# Side-chain replacements in a minibinder against a DUF4136 protein

The target was a DUF4136 domain-containing protein from a Paracoccaceae bacterium, and the binder was a three-helix design of 70 residues. Every structure described here, and every gain, loss or tie in binding, was computed rather than measured.

Target sequence: MKLYFEMWKPLLILTFFFFTGCSISDYPSTITPAQPIGDFKLGHLVVKAEAAQKGFFSRNASKTVLEETLKKKLSKSLVNQNGEHFFHISVVVSGYVLAQPGIPILLSPKSVLILDVFLFDDQTQKKVFEKPTRFTIFESFSTDTLLGTGLTLTAEEQLDDLTTIAVYKISNWLVKNKEVFNKKL

Starting design: MEDLFEKKLSDMLKAYAKKLKKKMKNVEEKAKTPASFVKAFDKLDLSELYKDFDKLLEKLMKEEKKEKKK

Structure prediction before any mutation:
């Protein structure tokens, strides 16, 4: 019975499921306003990338560009939230890998962005969660990157992709936790 | 004009980030792939770092309460 299942699994994985797009690259390519978060309005937004760790074979990213880009994009995503209750958001860029071009057929993600996100309630003057929330953001996967058209993706383009996905995930996380924000005025 | 609260929060995050960077030094040397980098990063013991952050946050909260009461 074990030999049965082990032999069958590698065949199924190999055959043709890596390109269906069923769960790959479902993230937006542009910044869209977040879904309603309840009684929420963005207060202070602080982004720090000065201590970001670069992966071993990573290209360099401008820490200033990381800070400015994440701040702009997250502000834009939350601009439509007009609650009366202010929350402060802090984002620490903990690490990144911007993969070198020229290896288009590897099956693993080549670029990653790691963030620690702090959420602070202005009314109670307390952090909302005991620990910062970690976001591990992998690059999107598209037919352009699969067919080698992404061989020349610049570090800037990789960073743009990663930061857009990051803001989408942070915004969705706020939406999913909106019961925390609606608990009481 | 800079908000005093935002400036103090920024300073706390700089302290957090510096300590995180110190803990990450050995991760970079040992992690040769994006996947191994993520795994090694996630295995770090950050409990002391979180305690240090909480101490600074508690001080910030006391100062903010005093200023709001006036």
């Amino acid at each position: 019975m074990k030999l049965y299942f082990e032999m069958w699994k590698p065949l199924l994985i190999l055959t043709f499921f890596f390109f269906t797009g069923c769960s790959i690259s479902d993230y937006p390519s542009t910044i869209t306003p977040a879904q309603p978060i309840g009684d929420f309005k963005l207060g202070h937004l602080v982004v720090k990338a000065e201590a970001a760790q670069k992966g071993f074979f990573s290209r360099n990213a401008s820490k200033t560009v990381l800070e400015e880009t994440l701040k702009k994009k997250l502000s834009k995503s939350l601009v439509n939230q007009n609650g009366e209750h202010f929350f402060h958001i802090s984002v620490v860029v903990s690490g990144y890998v911007l993969a070198q071009p020229g290896i288009p057929i590897l099956l693993s993600p080549k670029s990653v962005l790691i963030l620690d996100v702090f959420l602070f309630d202005d009314q109670t003057q307390k952090k909302v969660f005991e620990k910062p929330t970690r976001f591990t953001i992998f690059e999107s996967f598209s037919t352009d990157t699969l067919l080698g058209t992404g061989l020349t993706l610049t570090a800037e383009e990789q960073l743009d992709d990663l930061t857009t996905i990051a803001v989408y995930k942070i915004s969705n996380w706020l939406v999913k936790n909106k019961e925390v924000f609606n608990k009481k005025l | 004009m800079e908000d005093l609260f935002e400036k103090k929060l920024s300073d706390m995050l700089k302290a957090y980030a510096k300590k995180l960077k110190k803990k990450m030094k050995n991760v970079e040397e040992k992690a040769k792939t994006p996947a191994s980098f993520v795994k090694a990063f996630d295995k770090l013991d950050l409990s002391e770092l979180y305690k240090d952050f909480d101490k600074l946050l508690e001080k910030l909260m006391k100062e903010e309460k005093k200023e709001k009461k006036k």

The binder lay mainly across the target's strands. From helix 1, F5, E6, L9, L13 and Y16 followed a track formed by target H44, V46, K48, H88, S90, V92 and F118. From helix 2, F37, V38 and F41 covered the region around target G95, V97, V112 and I114, while D42 made a salt bridge with target R134. Helix 3 set F53 and L57 against target F118 and F120, and paired D54 with target K127.

Each mutant was made from, and compared with, the best design up to that point, called the working design. All replacements were in the binder.

## 1. E6N+E64L

E6N+E64L appeared to leave predicted affinity lower. In helix 1, E6 had hydrogen-bonded to target H44 and rested against target H44 and V46. The shorter, neutral asparagine kept only the hydrogen bond. In helix 3, E64 had grazed target Q125, and leucine found no lasting partner. Lost packing at position 6 was a plausible cause, though the two replacements were not separated. The starting design stayed in place.

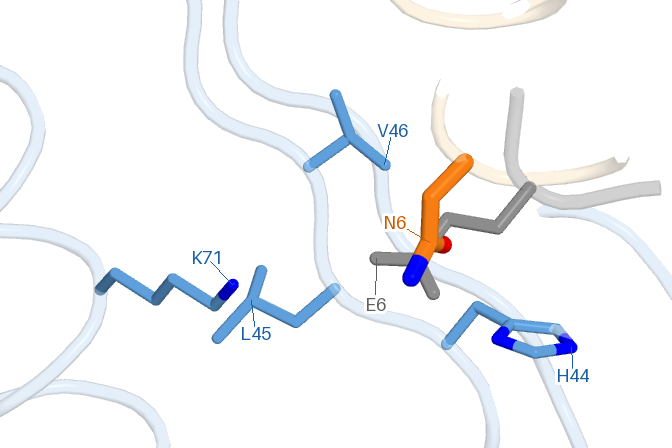
E6N near target H44, V46 and K71, with the old side chain in gray, the new one in orange and target residues in blue. Throughout, dashed lines are the polar contacts of just the one model drawn; the text counts only contacts that most of the models share.

## 2. D3Y+L57R

Placed in the working design, D3Y+L57R was predicted to be unfavorable to binding. Position 3 had no steady contact as either residue. In helix 3, L57 had leaned on target F120. Arginine did too, while also reaching target K126 and hydrogen-bonding to the backbone of target Q125. The extra contacts brought no net benefit, perhaps because they put a positive charge beside target K126 and K127. The pair was dropped.

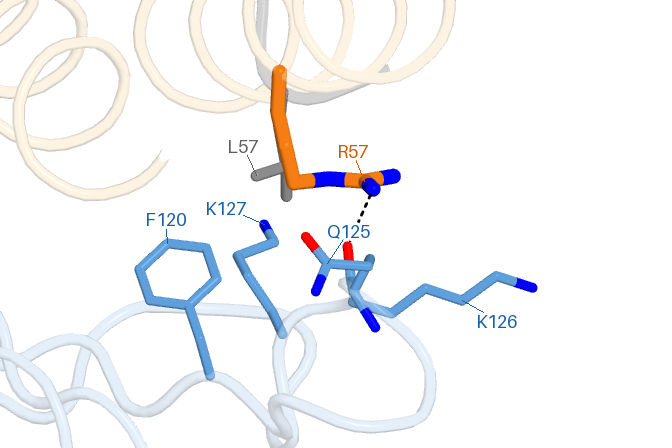
L57R with target F120, Q125, K126 and K127.

## 3. L13F+D54K

Between the working design and L13F+D54K, the better predicted binder was the working design, by a wide margin. L13 had sat in helix 1 amid target V46, K48, S90, V92 and F118, and D54 had formed the salt bridge with target K127. The mutant could not be placed reliably on the target, so its contacts were unknown. An aromatic ring may have crowded the leucine's site, and lysine would have turned an attraction into a repulsion. Neither replacement was kept.

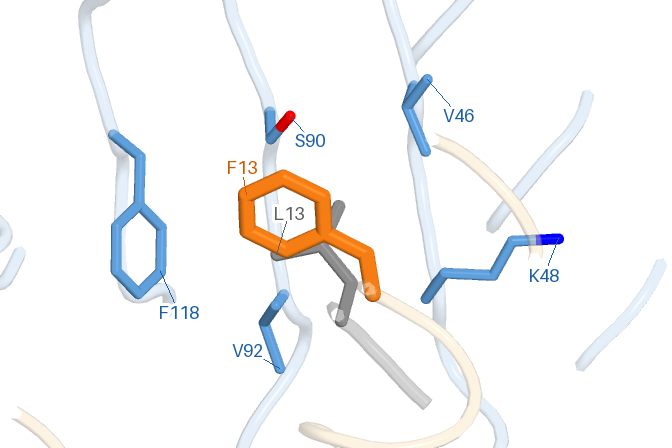
L13F with target V46, K48, S90, V92 and F118.

## 4. E6D+L13E

The computed effect of E6D+L13E on binding was a large reduction. Aspartate at position 6 lost the hold on target H44 and only skimmed target V46 and K48. Of the neighbors L13 had enjoyed, glutamate retained just target K48. Helix 1 appeared to shift, with Y16 leaving target D116 and F118 for target A51. A carboxylate is costly to bury against valine and phenylalanine, which could explain the disruption, although the shortened residue 6 may have contributed. The mutant was set aside.

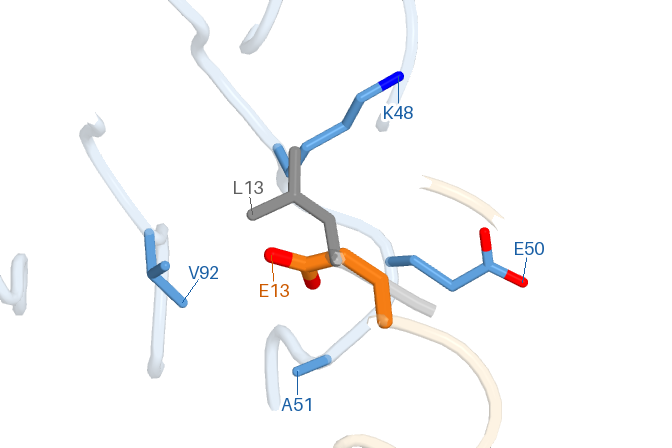
L13E with target K48, E50, A51 and V92, the old binder laid onto the new pose.

## 5. K18F+F37I

The short version for K18F+F37I was that binding was predicted to worsen. In helix 1, phenylalanine at position 18 lay against target E50 and A51, where lysine had hardly reached. In helix 2, F37 had spanned target Q53, G55, G95, V97 and I114, but isoleucine kept only V97 and I114. Glycines leave an open surface that a flat ring can cover, and a short branched chain probably could not replace it. The working design was unchanged.

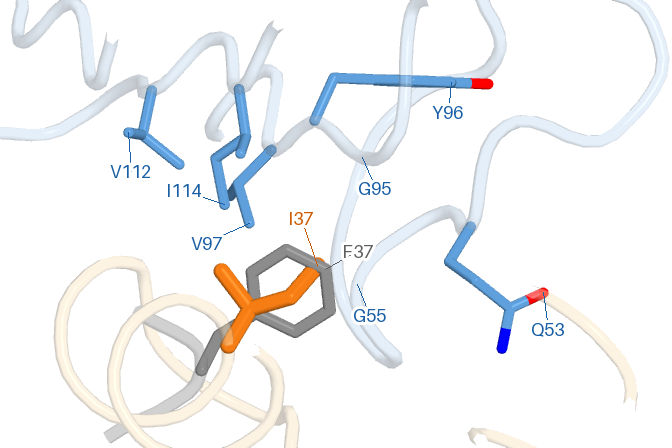
F37I with target Q53, G55, G95, V97 and I114.

## 6. M24Q+P34S

The M24Q+P34S mutant was expected to bind more tightly than the working design. In helix 1, M24 had rested on target Q53 and bonded to it through its own backbone. Glutamine instead lay on target S94 and hydrogen-bonded to the backbones of target A51 and S94. In helix 2, P34 had touched target V97 and K110, whereas serine met target P109 and hydrogen-bonded to the backbone of target K110.

Both new side chains could satisfy exposed backbone groups, a likely source of the gain. Elsewhere, binder E6 exchanged its hydrogen bond to target H44 for a salt bridge with target K71. This mutant became the working design.

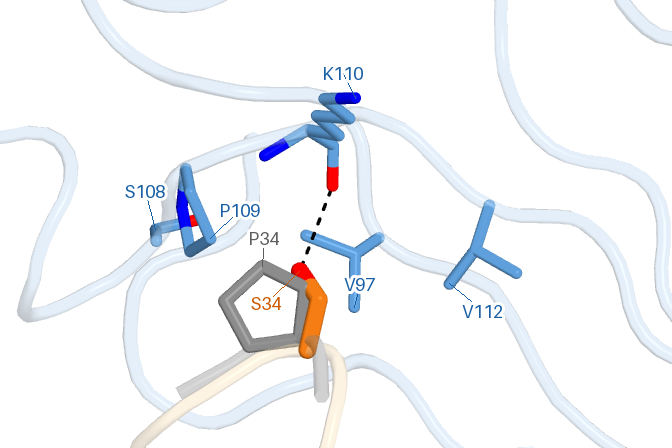
P34S with target V97, P109 and K110.

## 7. L13Q+F37Q

L13Q+F37Q appeared to leave predicted affinity far lower. L13 had filled its site around target V46 and V92, and F37 had covered target Q53 to G55, G95 to V97, and I114. No trustworthy binding pose emerged for the mutant. Polar amides in place of these hydrophobic side chains presumably weakened the footing of helices 1 and 2 at once. Both were discarded.

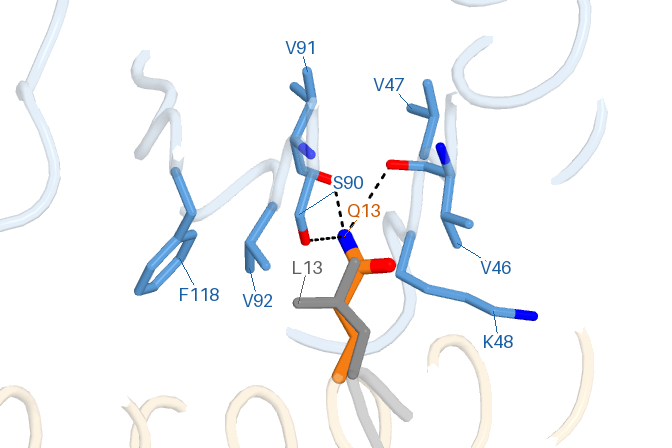
L13Q with target V46, K48, S90, V92 and F118.

## 8. A17G+F41A

In the working design, A17G+F41A was computed to be unfavorable to binding. F41, in helix 2, had pressed against target Q53, S94, G95 and I114. Alanine lost all of that and preserved only the hydrogen bond from its backbone to target R134. Position 17 was marginal to the interface before and after. Removal of the ring seemed the likelier cause, but glycine could also have loosened helix 1. The pair was not retained.

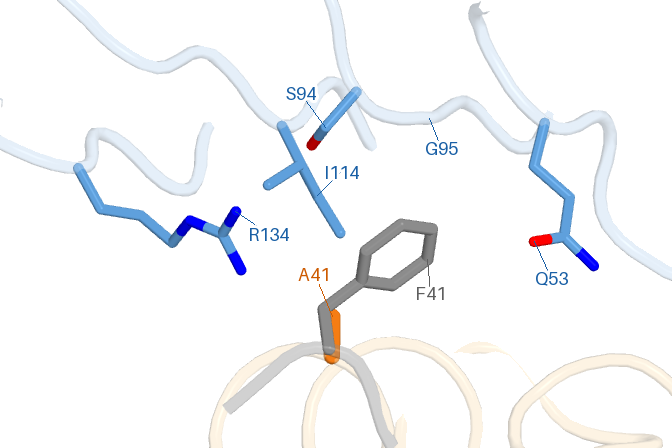
F41A with target Q53, S94, G95, I114 and R134.

## 9. E28G+E64Y

Of the working design and E28G+E64Y, the better predicted binder was the mutant. E28, in the loop after helix 1, had lain against target F56, and glycine gave up that contact. Tyrosine at position 64 only brushed target D122 and Q125, little more than glutamate had done. Binder F53 gained contact with target K127, but other contacts faded, so the interface did not explain the improvement. Glycine may have let the loop turn more easily. Both replacements were carried forward.

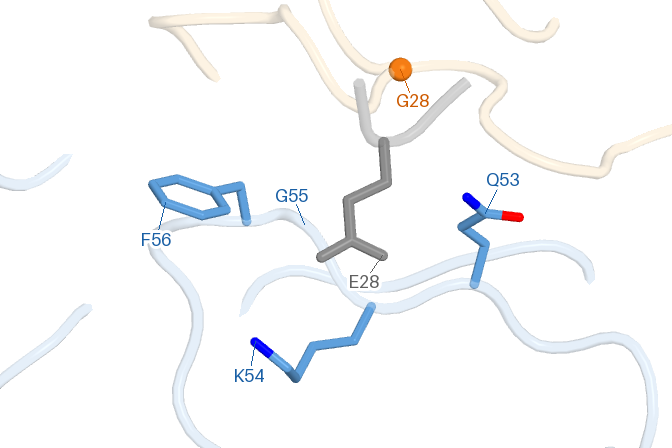
E28G with target Q53, K54, G55 and F56.

## 10. S34A+L57V

Judged against the working design, the predicted effect of S34A+L57V was about neutral. Alanine at position 34 traded the hydrogen bond to the target K110 backbone for nonpolar contact with target V112 and F138. Valine at position 57 stayed on target F120 but no longer reached target K127. The salt bridge from binder D42 to target R134 disappeared, while binder L9 and L13 gained target F120 and F118, respectively. Gains and losses may have cancelled, and the serine's bond did not look indispensable. S34 and L57 remained.

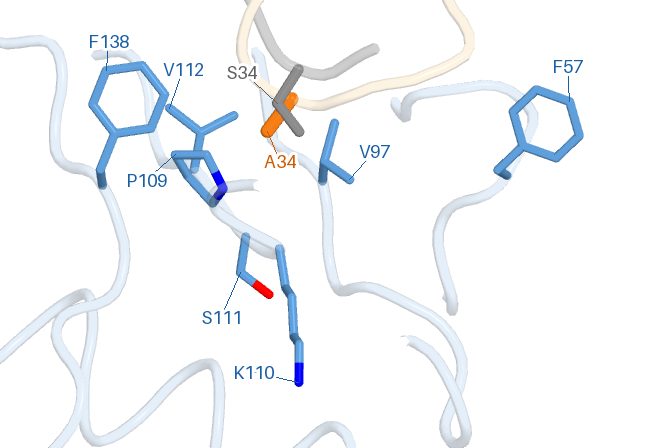
S34A with target K110, V112 and F138.

## 11. Y16F+Q24M

For Y16F+Q24M, the prediction in brief was worse binding. Y16 had contacted target V92 and F118, and phenylalanine kept only F118. Q24 had hydrogen-bonded to target S94 and the backbone of target A51, while the restored methionine merely grazed target Q53. Methionine has no amide to make those bonds, which offered a reason for the decline, though the tyrosine's missing hydroxyl could also have mattered. The working design stood.

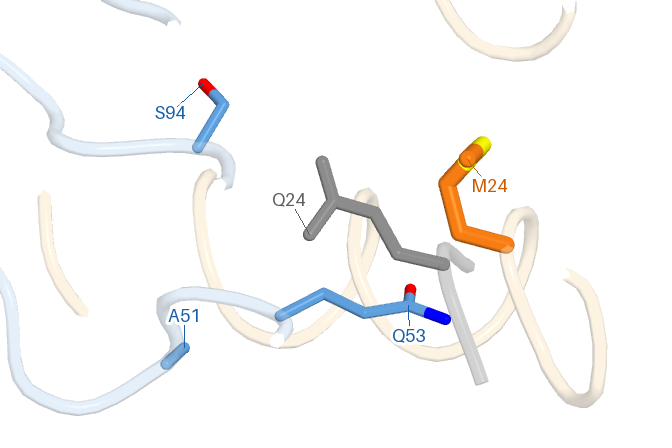
Q24M with target A51, Q53 and S94.

## 12. K14L+A31S

The K14L+A31S mutant was expected to bind about as well as the working design. In helix 1, leucine settled against target K48 and E50, which K14 had only skirted. Loop position 31 stayed clear of the target as either residue. Added contact at this charged rim apparently counted for little, and the pair was not adopted.

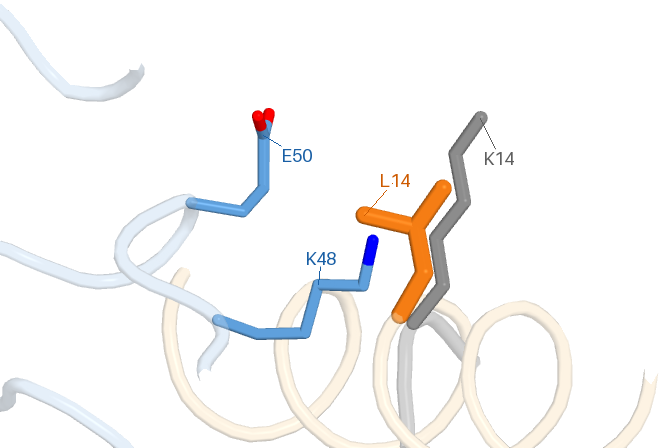
K14L with target K48 and E50.

## 13. E2D+M61L

E2D+M61L appeared to leave predicted affinity higher. E2, near the binder's N-terminus, had made no lasting contact, whereas D2 hydrogen-bonded to target H44 through its own backbone. In helix 3, leucine rested on target Q125 just as methionine had. Aspartate often caps the start of a helix and may have positioned that backbone, while the less flexible leucine may have steadied helix 3. Their shares were unknown, and both entered the working design.

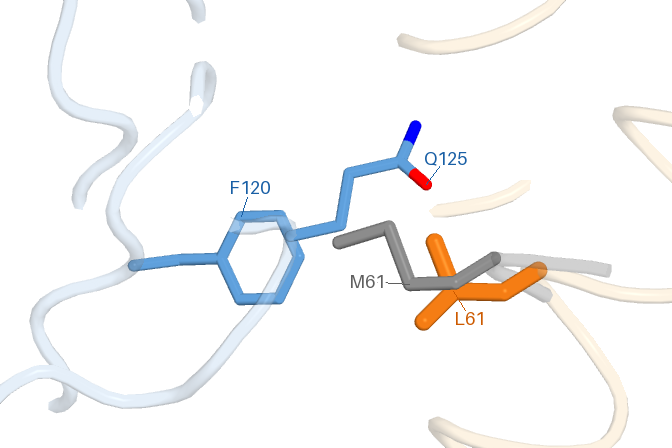
M61L with target F120 and Q125.

## 14. L20M+N26E

Added to the working design, L20M+N26E was predicted to be strongly unfavorable to binding. Methionine at position 20 in helix 1 touched target A51, as leucine had. Loop residue N26 had grazed target Q53, and glutamate made no steady contact. These small local changes did not account for so large a fall. Farther away, binder M1, D2 and S10 lost contacts with target G43, H44 and V46, respectively, hinting that helix 1 had been reseated. The mutant was dropped.

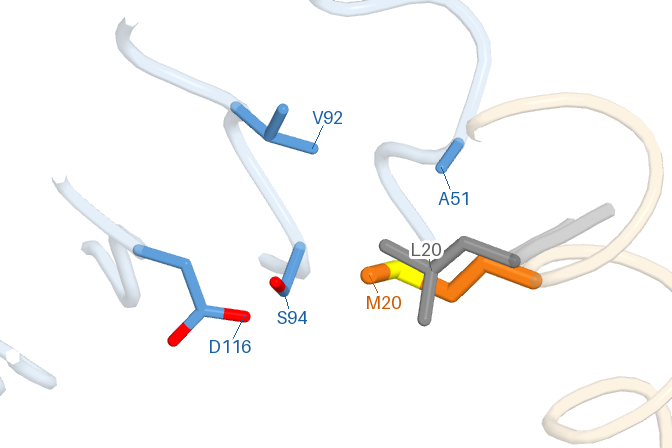
L20M with target A51, V92, S94 and D116.

## 15. Q24M+E29K

Between the working design and Q24M+E29K, the better predicted binder was the working design. Methionine lay against target Q53 and gave up glutamine's hydrogen bonds to the backbones of target A51 and S94. Loop position 29 stayed peripheral, brushing target F56 as either residue. Binder D2 also lost its bond to target H44. A return to methionine had now accompanied a decline with two different partners, which pointed to the value of Q24 without isolating it. Neither replacement was kept.

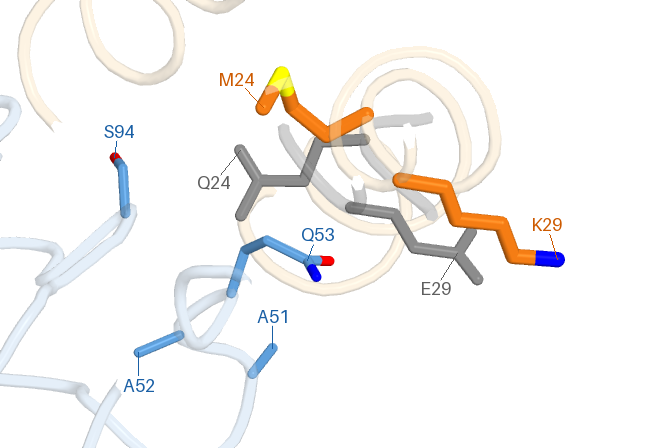
Q24M+E29K with target A51, A52, Q53 and S94.

## The final design

The best design overall was mutant 13, carrying E2D+M24Q+E28G+P34S+M61L+E64Y. It was predicted to bind far better than the starting design, and its interface was modelled with confidence.

Final design: MDDLFEKKLSDMLKAYAKKLKKKQKNVGEKAKTSASFVKAFDKLDLSELYKDFDKLLEKLLKEYKKEKKK

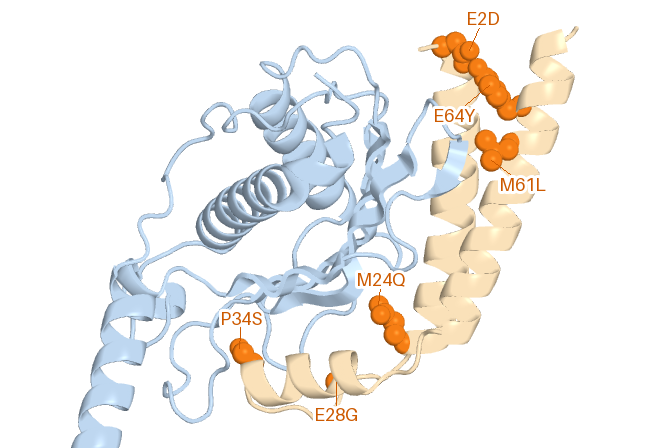
The whole final complex, with the target in pale blue, the binder in pale orange and the side chains that differ from the start as orange spheres.

## What this target wants from a binder

The predictions favored hydrophobic anchors on the target's strands: leucine at binder position 13 against target V46 and V92, and aromatic rings at 37 and 41 over target G95 and I114. Binder Y16 and F53 covered target F118, and an aliphatic residue at 57 met target F120. Around these anchors, the favored designs had glutamine at 24 to bond with the backbones of target A51 and S94, and acidic residues at 6, 42 and 54 facing target K71, R134 and K127. Serine or alanine seemed acceptable at 34. D2, G28, L61 and Y64 came with predicted gains whose causes were less clear.

The predictions argued against polar, charged or aromatic residues at 13, smaller side chains at 6, 37 and 41, methionine at 24, positive charge at 54 or 57, and the L20M+N26E combination. Because every replacement was tested with a partner, each of these preferences remained an inference.